A protein surface that mixes aromatic, aliphatic and charged side chains poses a problem of balance. A binder must cover the nonpolar groups closely while leaving the polar ones either a partner or access to water. The site studied here, on a WYL domain-containing protein from Bacillota, presented such a mixture across helices, strands and loops.

The target had the sequence: MKISDIQYAILNKHVISFYYFNSELRKSEREIEPLRLVFKSHAWYIVGHCRDREEIRIFRLSRIKHLKVTEETFERELSSDYLLTSECKEECNFPVLKLKFSTEIAHRLYDEFQEDQVCLCDDGNYYVTVQYELNNWTFNYLLSFGKYVEIIEPEIARTMLKERAADIVKIYM

The starting design was a minibinder of 69 residues: MEEEDIRIEFEFEGPNGERELVVLSPKDAEEFMEFLEEYEKSGRLGPMSKVFRKYAKKVKSVRIYFRRR

Predicted starting complex, target first:
């Protein structure tokens, strides 16, 4: 899948087709009128009119496979006011991650997180609360902090990060 | 296909719901498109973080608009 194809299809109003894998890994074929690209919570989304359901839907790029730009065009425009209602539904399903940061990395926290997300606590550590999809992008981002970040909750996210770190260690053993 | 004159805009949503629209320079627009292709292949944050950090540091989301001039 090429991102330039998505940009081309949005700009030139071409219908795209693809296979979409839901969270249960069930595959479905989709045909949409792609309207907008959105980056939020370290994930990429296409906002598009789904022809099967005749409504605007939000699709995660990481779940799209075998994307094709078709010859069919459309005329639909997306209102600038659309974003908040539909995008919030997908974001509200992301797990809340509680992160603990050591003081050694404090210089990045206020540059990379919003002030209301960051709490300096009495133990001398910084705590940050975020809502992120548990995907490769999120864990690569967290690994960029090295040993200076710990996922406090949820447990599944702690386990996923631990497994990725263990795989890295295995390369050097 | 001939490359068209494409304008890329970022619409940032701040912590209180405020919105700010930024038009990328032609050079930054090219870097962003190259990053998007590399990101899809590798999942890395490298060049993308430079472009986003250049325009906004404290945002909840970014909408990307592609416009033809």
């Amino acid at each position: 899948m090429k991102i330039s194809d998505i940009q081309y299809a949005i700009l030139n109003k071409h219908v795209i087709s693809f296979y979409y894998f839901n969270s249960e890994l069930r595959k479905s074929e989709r045909e949409i009128e792609p309207l907008r690209l959105v980056f939020k919570s370290h994930a990429w989304y296409i906002v598009g009119h789904c022809r099967d359901r005749e409504e605007i839907r939000i699709f995660r790029l990481s779940r799209i496979k075998h994307l094709k730009v078709t010859e069919e065009t459309f005329e639909r425009e997306l209102s600038s006011d659309y974003l908040l209602t539909s995008e919030c539904k997908e974001e509200c399903n992301f797990p809340v991650l509680k992160l603990k940061f050591s003081t050694e990395i404090a210089h990045r926290l206020y540059d990379e997180f919003q002030e209301d997300q960051v709490c300096l606590c009495d133990d001398g550590n910084y705590y940050v609360t975020v809502q992120y999809e548990l995907n490769n992008w999120t864990f690569n981002y967290l690994l960029s902090f090295g040993k200076y970040v710990e996922i406090i909750e949820p447990e599944i996210a702690r386990t996923m990060l631990k497994e990725r770190a263990a795989d890295i260690v295995k390369i050097y053993m | 296909m001939e490359e068209e004159d494409i304008r890329i805009e970022f619409e940032f949503e701040g912590p209180n719901g405020e919105r700010e629209l930024v038009v990328l320079s032609p050079k930054d627009a090219e870097e962003f498109m190259e990053f998007l292709e590399e990101y899809e292949k590798s999942g890395r944050l490298g060049p993308m973080s430079k472009v986003f950090r250049k325009y906004a540091k404290k945002v909840k989301s970014v909408r990307i608009y592609f416009r033809r001039r």

Every structure and effect on binding described here came from structure prediction, so each is a presumably reasonable estimate rather than a measurement. The starting design could not be placed on the target with confidence. Each step altered the working design, meaning the best one so far, and was compared with it.

Step 1 introduced V62I in the binder's third strand, where no contacts could yet be assigned to the valine. The result was a predicted gain, and the change was kept. I62 lay against target F39, and their backbones were hydrogen bonded. Both valine and isoleucine suit strands, and the extra carbon may have helped to seat this one against the target.

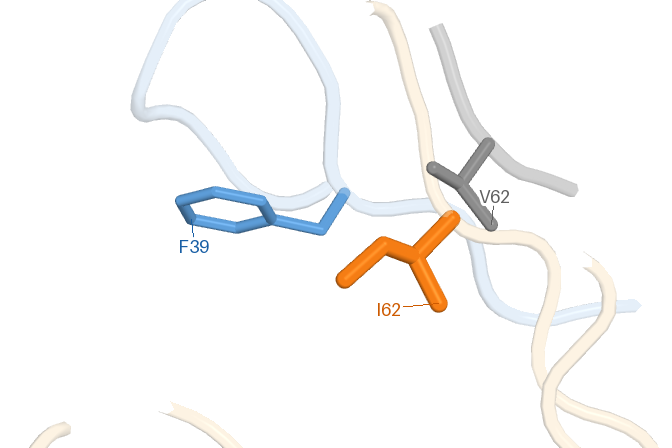
V62I beside target F39, with the old side chain in gray, the new one in orange and target residues in blue. In every panel, a dashed line is a polar contact in that particular model; a bond that most other predictions lack is treated as absent in the text.

Step 2 combined P15F, at a loop proline that touched and hydrogen bonded to target Q114, with E30D, at a first-helix position without a regular partner. A predicted gain carried both into the working design. F15 met target F94 and Q131, while D30 remained free. The binder shifted, bringing its M33, L36 and E37 against target W44, F39 and I3, respectively. The larger nonpolar surface of phenylalanine offered a plausible explanation, although the changes were not separated.

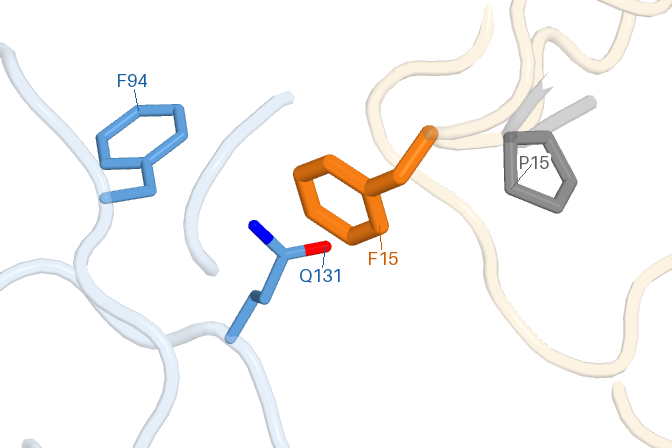
P15F with target F94 and Q131, the earlier binder superposed on the new pose.

In step 3, E37M replaced a glutamate resting on target I3 and W44, and K57R replaced a second-helix lysine that grazed target Q114 and Q117. The pair gave a predicted loss and was discarded. M37 only brushed target I3, and the first helix rearranged its contacts. R57 reached target Y141 and formed a salt bridge with target E112, but also approached the target's positive R108. Repulsion or poorer helix packing may have outweighed the new attraction.

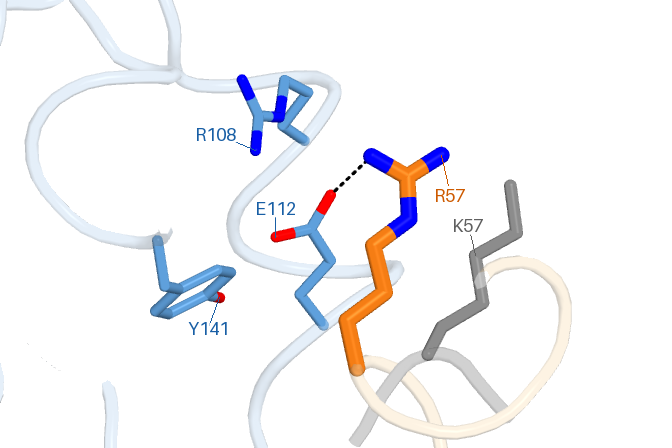
K57R with target R108, E112 and Y141.

Step 4 tested Y65F alone, removing the hydroxyl from a third-strand tyrosine that lay against target R36. A predicted loss followed, so tyrosine stayed. Phenylalanine touched the same arginine, and the contacts left the difference unexplained.

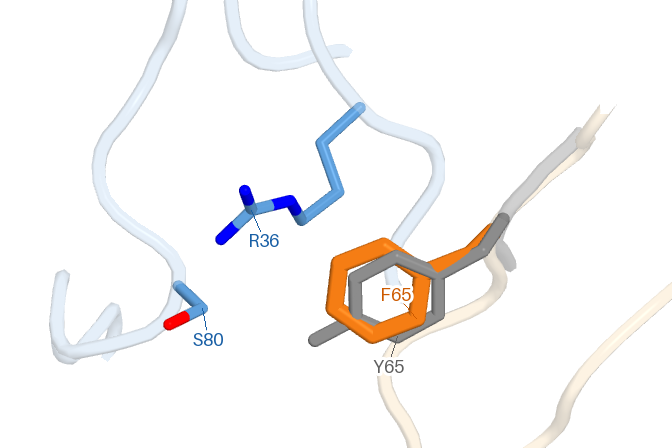
Y65F with target R36 and S80.

Step 5 brought together E37Q, K60S and R63H. Binder E37 had covered target I3 and W44, and K60 had skimmed target K40 and S41. Binder R63 had lain along target R36 while hydrogen bonding to the backbone of target S80 and Y82. Predicted binding was essentially unchanged, and the working design stood. Q37 had no lasting contact, S60 hydrogen bonded to target K40 and T85, and H63 bonded to target R36 and touched V38. Lost packing between the first helix and target F39 and W44 may have offset these additions.

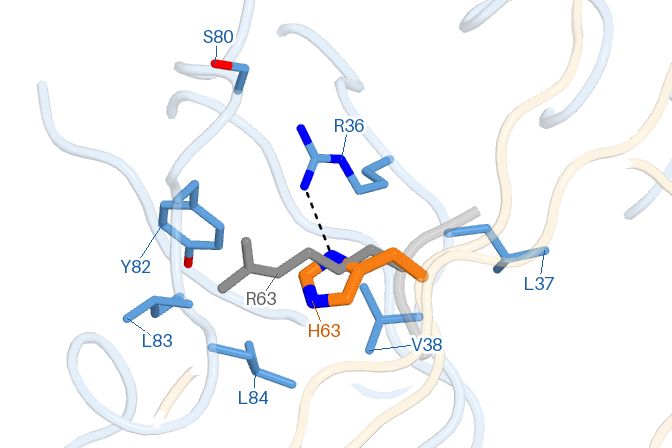
R63H with target R36, V38, S80, Y82 and their neighbors.

Step 6 comprised E40D, K60W and R63Y. Binder E40 had touched target A43 and W44, while K60 and R63 began with the contacts just described. This combination was rejected after a predicted loss. D40 moved to target K2 and I3, W60 met target K40 and Q131, and Y63 met target V38, L83 and L84. The bulky rings may have displaced the binder, and position 63 no longer made hydrogen bonds, but no single cause could be assigned.

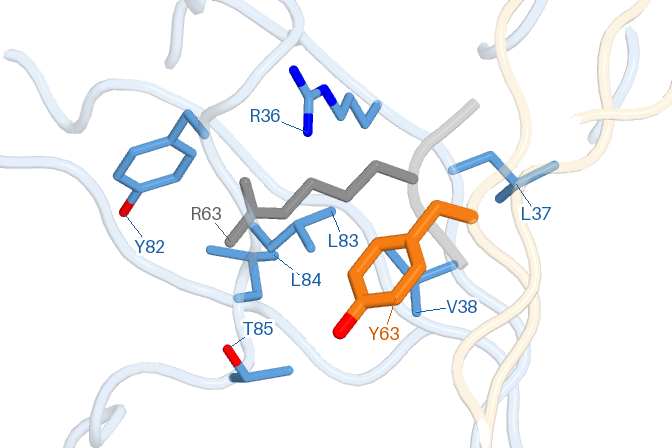
R63Y among target residues including R36, V38, L83 and L84.

Step 7 paired N16E, at a loop position with no consistent contact, with R63H, again replacing the arginine that spanned target R36, S80 and Y82. The outcome was a predicted gain, and both were retained. H63 touched target R36 and V38 and hydrogen bonded to the former. In the shifted pose, binder Y65 also bonded to target R36, and binder R19 reached the backbone of target Y82, though near the like charge of R36. A largely neutral histidine plausibly suited the target arginine better than another arginine did, yet step 5 showed that it did not guarantee improvement.

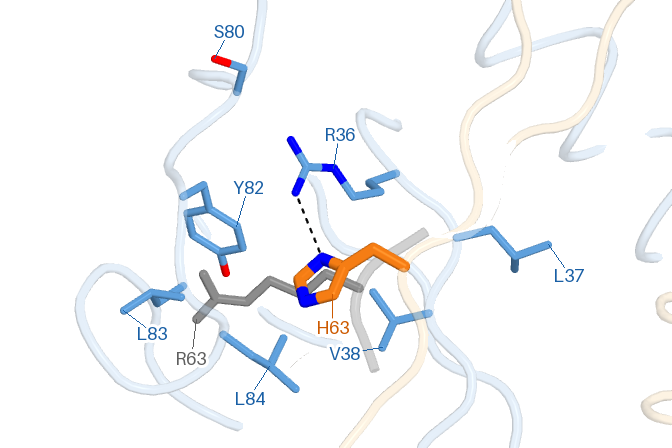
R63H shown with target R36, L37, V38 and the loop around Y82.

Step 8 made the changes L36F, R44M and I64E. Binder L36 had rested on target F39 and W44, and R44 had lightly touched target W137. Binder I64 had paired its backbone with target L37, with its side chain among target L37, V38 and W44. The predicted loss was large, and none was kept. No reliable pose remained. Burying a glutamate in that nonpolar patch was a likely cause, although crowding by F36 or removal of R44 could have contributed.

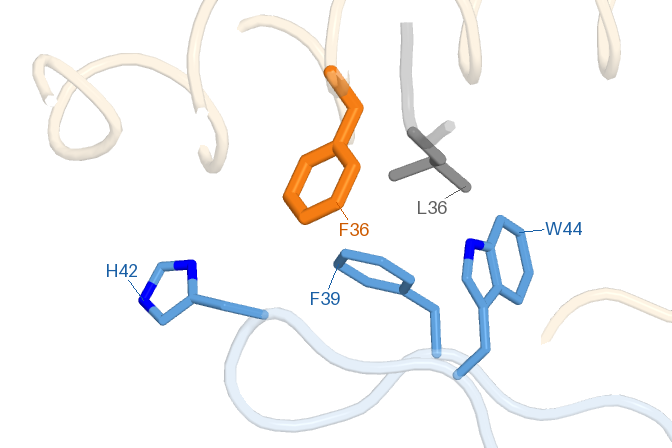
L36F with target F39, H42 and W44, the variant superposed on the earlier pose.

In step 9, M33L alone replaced a first-helix methionine lying on target W44. Methionine was retained, since the change produced a predicted loss. L33 made only glancing contact with target Q7 and W44, suggesting that branched leucine lacked the reach or flexibility needed there.

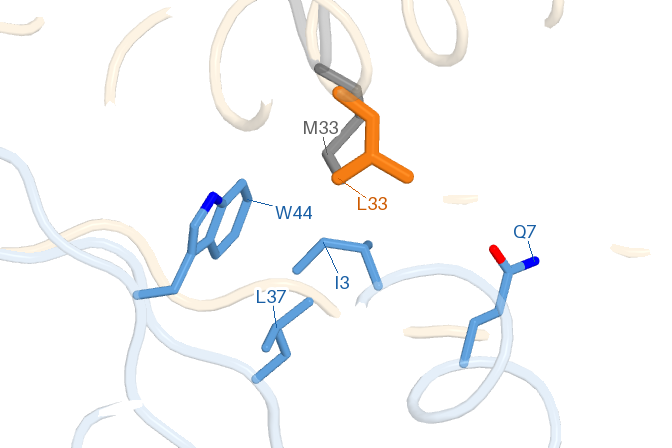
M33L with target I3, Q7, L37 and W44.

Step 10 joined V59A, S61Q and Y65F. Binder V59 had no regular partner, S61 touched target K40, and Y65 lay against and hydrogen bonded to target R36. Together they yielded a predicted gain and entered the working design. Q61 kept the contact with target K40, extended to target L83 and L84, and bonded to the L84 backbone. A59 stayed free, F65 kept only its packing, and the first helix shifted onto target M1 and I3. Glutamine's longer reach may have mattered, whereas Y65F, unfavorable alone in step 4, may merely have been tolerated.

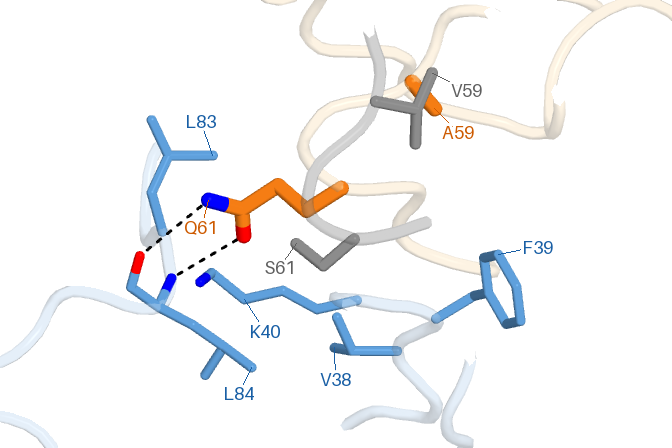
S61Q and V59A with target V38, F39, K40, L83 and L84.

Step 11 applied F32Y and Y39F to two rings that touched target W44, and Q61W to the glutamine spanning target K40, L83 and L84. A large predicted loss ruled out the set. The binder could no longer be positioned with confidence. Tryptophan may have been too bulky to replace the amide, or the altered hydroxyl groups may have disturbed the helix face.

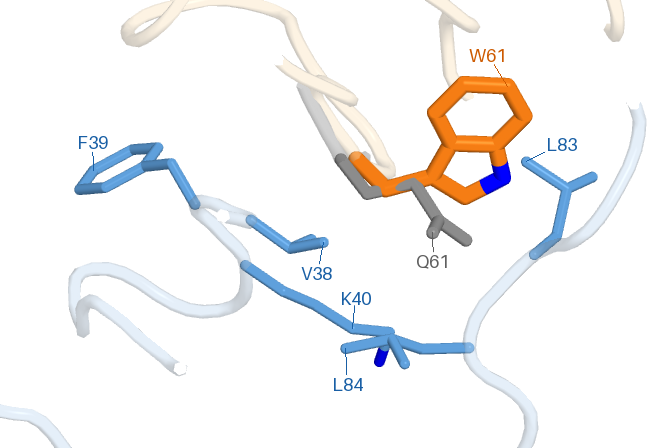
Q61W near target K40, L83 and L84, the variant superposed on the earlier pose.

Step 12 changed only a first-helix proline without steady target contact, through P26K. It brought a predicted gain and was adopted. K26 also stayed clear of the target, but binder I6 now touched target Q7, E37 touched target K2, and F15 made a backbone hydrogen bond to target Q114. The effect was presumably indirect, perhaps through freer backbone geometry in the helix.

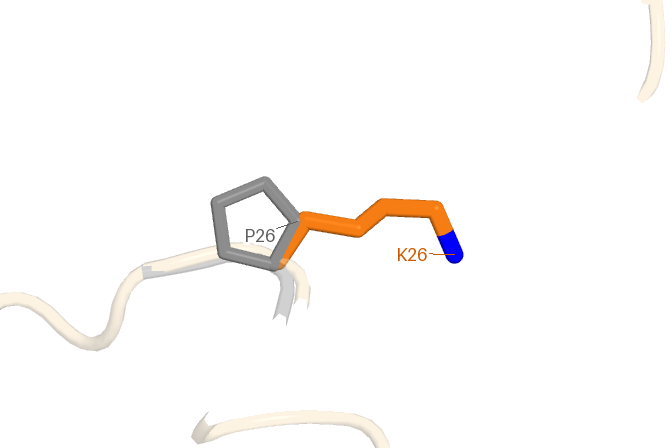
P26K, with no target residue near enough to be drawn.

Step 13 introduced S42T, V51Y and K57R at helical positions that all lacked persistent contacts. The changes were dropped following a predicted loss. T42 grazed target N136, Y51 found no partner, and R57 again formed a salt bridge with target E112 close to target R108. Binder A56 and F65 lost contact with target W137 and S80, respectively, so disturbed packing may have added to an awkward charge environment.

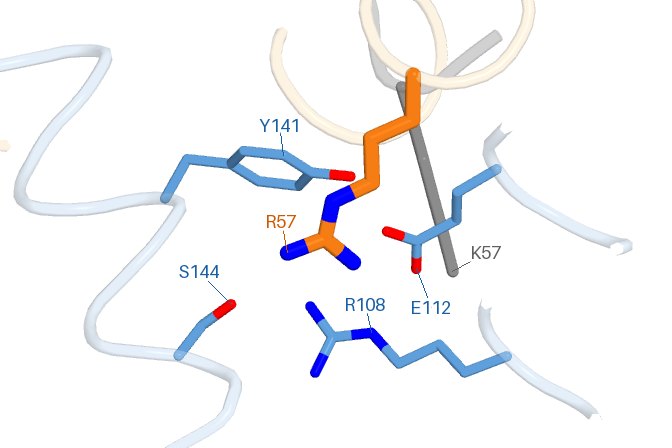
K57R with target R108, E112, Y141 and S144.

Step 14 combined K57R, Q61A and I64V. Binder K57 had been free, Q61 had engaged target K40, L83 and L84, and I64 had lain against target L37 and W44. The prediction was a large loss, leaving the working design as it was. R57 touched target Y141, and V64 preserved the packing partners and backbone bond of isoleucine. A61 retained only target L84, without the hydrogen bond. Shortening two interface side chains probably loosened the fit, though a contribution from R57 could not be excluded.

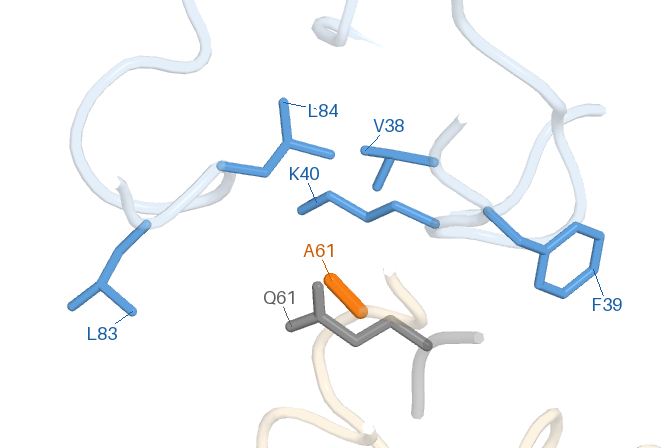
Q61A with target V38, F39, K40, L83 and L84.

Step 15 placed G14D in the first strand, where glycine had no stable target contact. This gave a predicted loss, and glycine was kept. D14 gained no partner, while binder F15 lost its backbone bond to target Q114 and F65 left target S80. Glycine may have permitted a backbone shape that positioned the adjoining loop.

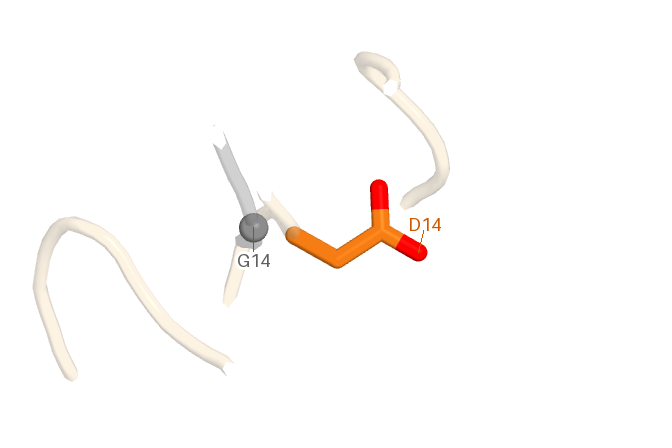
G14D, with no target residue within drawing distance.

The best design overall was that of step 12, which showed a large predicted gain over the start and a confidently modelled interface. It carried P15F, N16E, P26K, E30D, V59A, S61Q, V62I, R63H and Y65F.

Its sequence was: MEEEDIRIEFEFEGFEGERELVVLSKKDADEFMEFLEEYEKSGRLGPMSKVFRKYAKKAKQIHIFFRRR

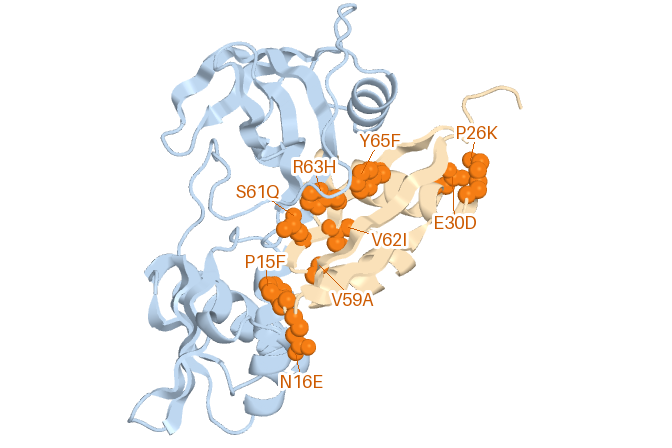
The final complex, with the target in pale blue, the binder in pale orange and side chains differing from the start as orange spheres.

Taken together, the predictions favored a binder strand paired with the target's own, with the backbones of binder I62 and I64 bonded to target F39 and L37. Along it, they favored isoleucine at 62 and 64, a glutamine at 61 long enough to reach the backbone of target L84, and a compact hydrogen-bonding histidine at 63 beside target R36. Nonpolar helical faces supplied much of the remaining interface. Binder F32, L36, Y39 and F52 surrounded target W44, binder F35, F52 and A56 covered target W137, and a flexible M33 reached target I3 and Q7. Glycine at 14 and lysine in place of proline at 26 appeared to help indirectly.

The predictions disfavored leucine at 33 and aspartate at 14, each tested alone, while phenylalanine at 65 was accepted only alongside other changes. Less certainly, because the evidence came from combined changes, they argued against a charged or smaller residue at 64, a very small or bulky one at 61, and arginine at 57.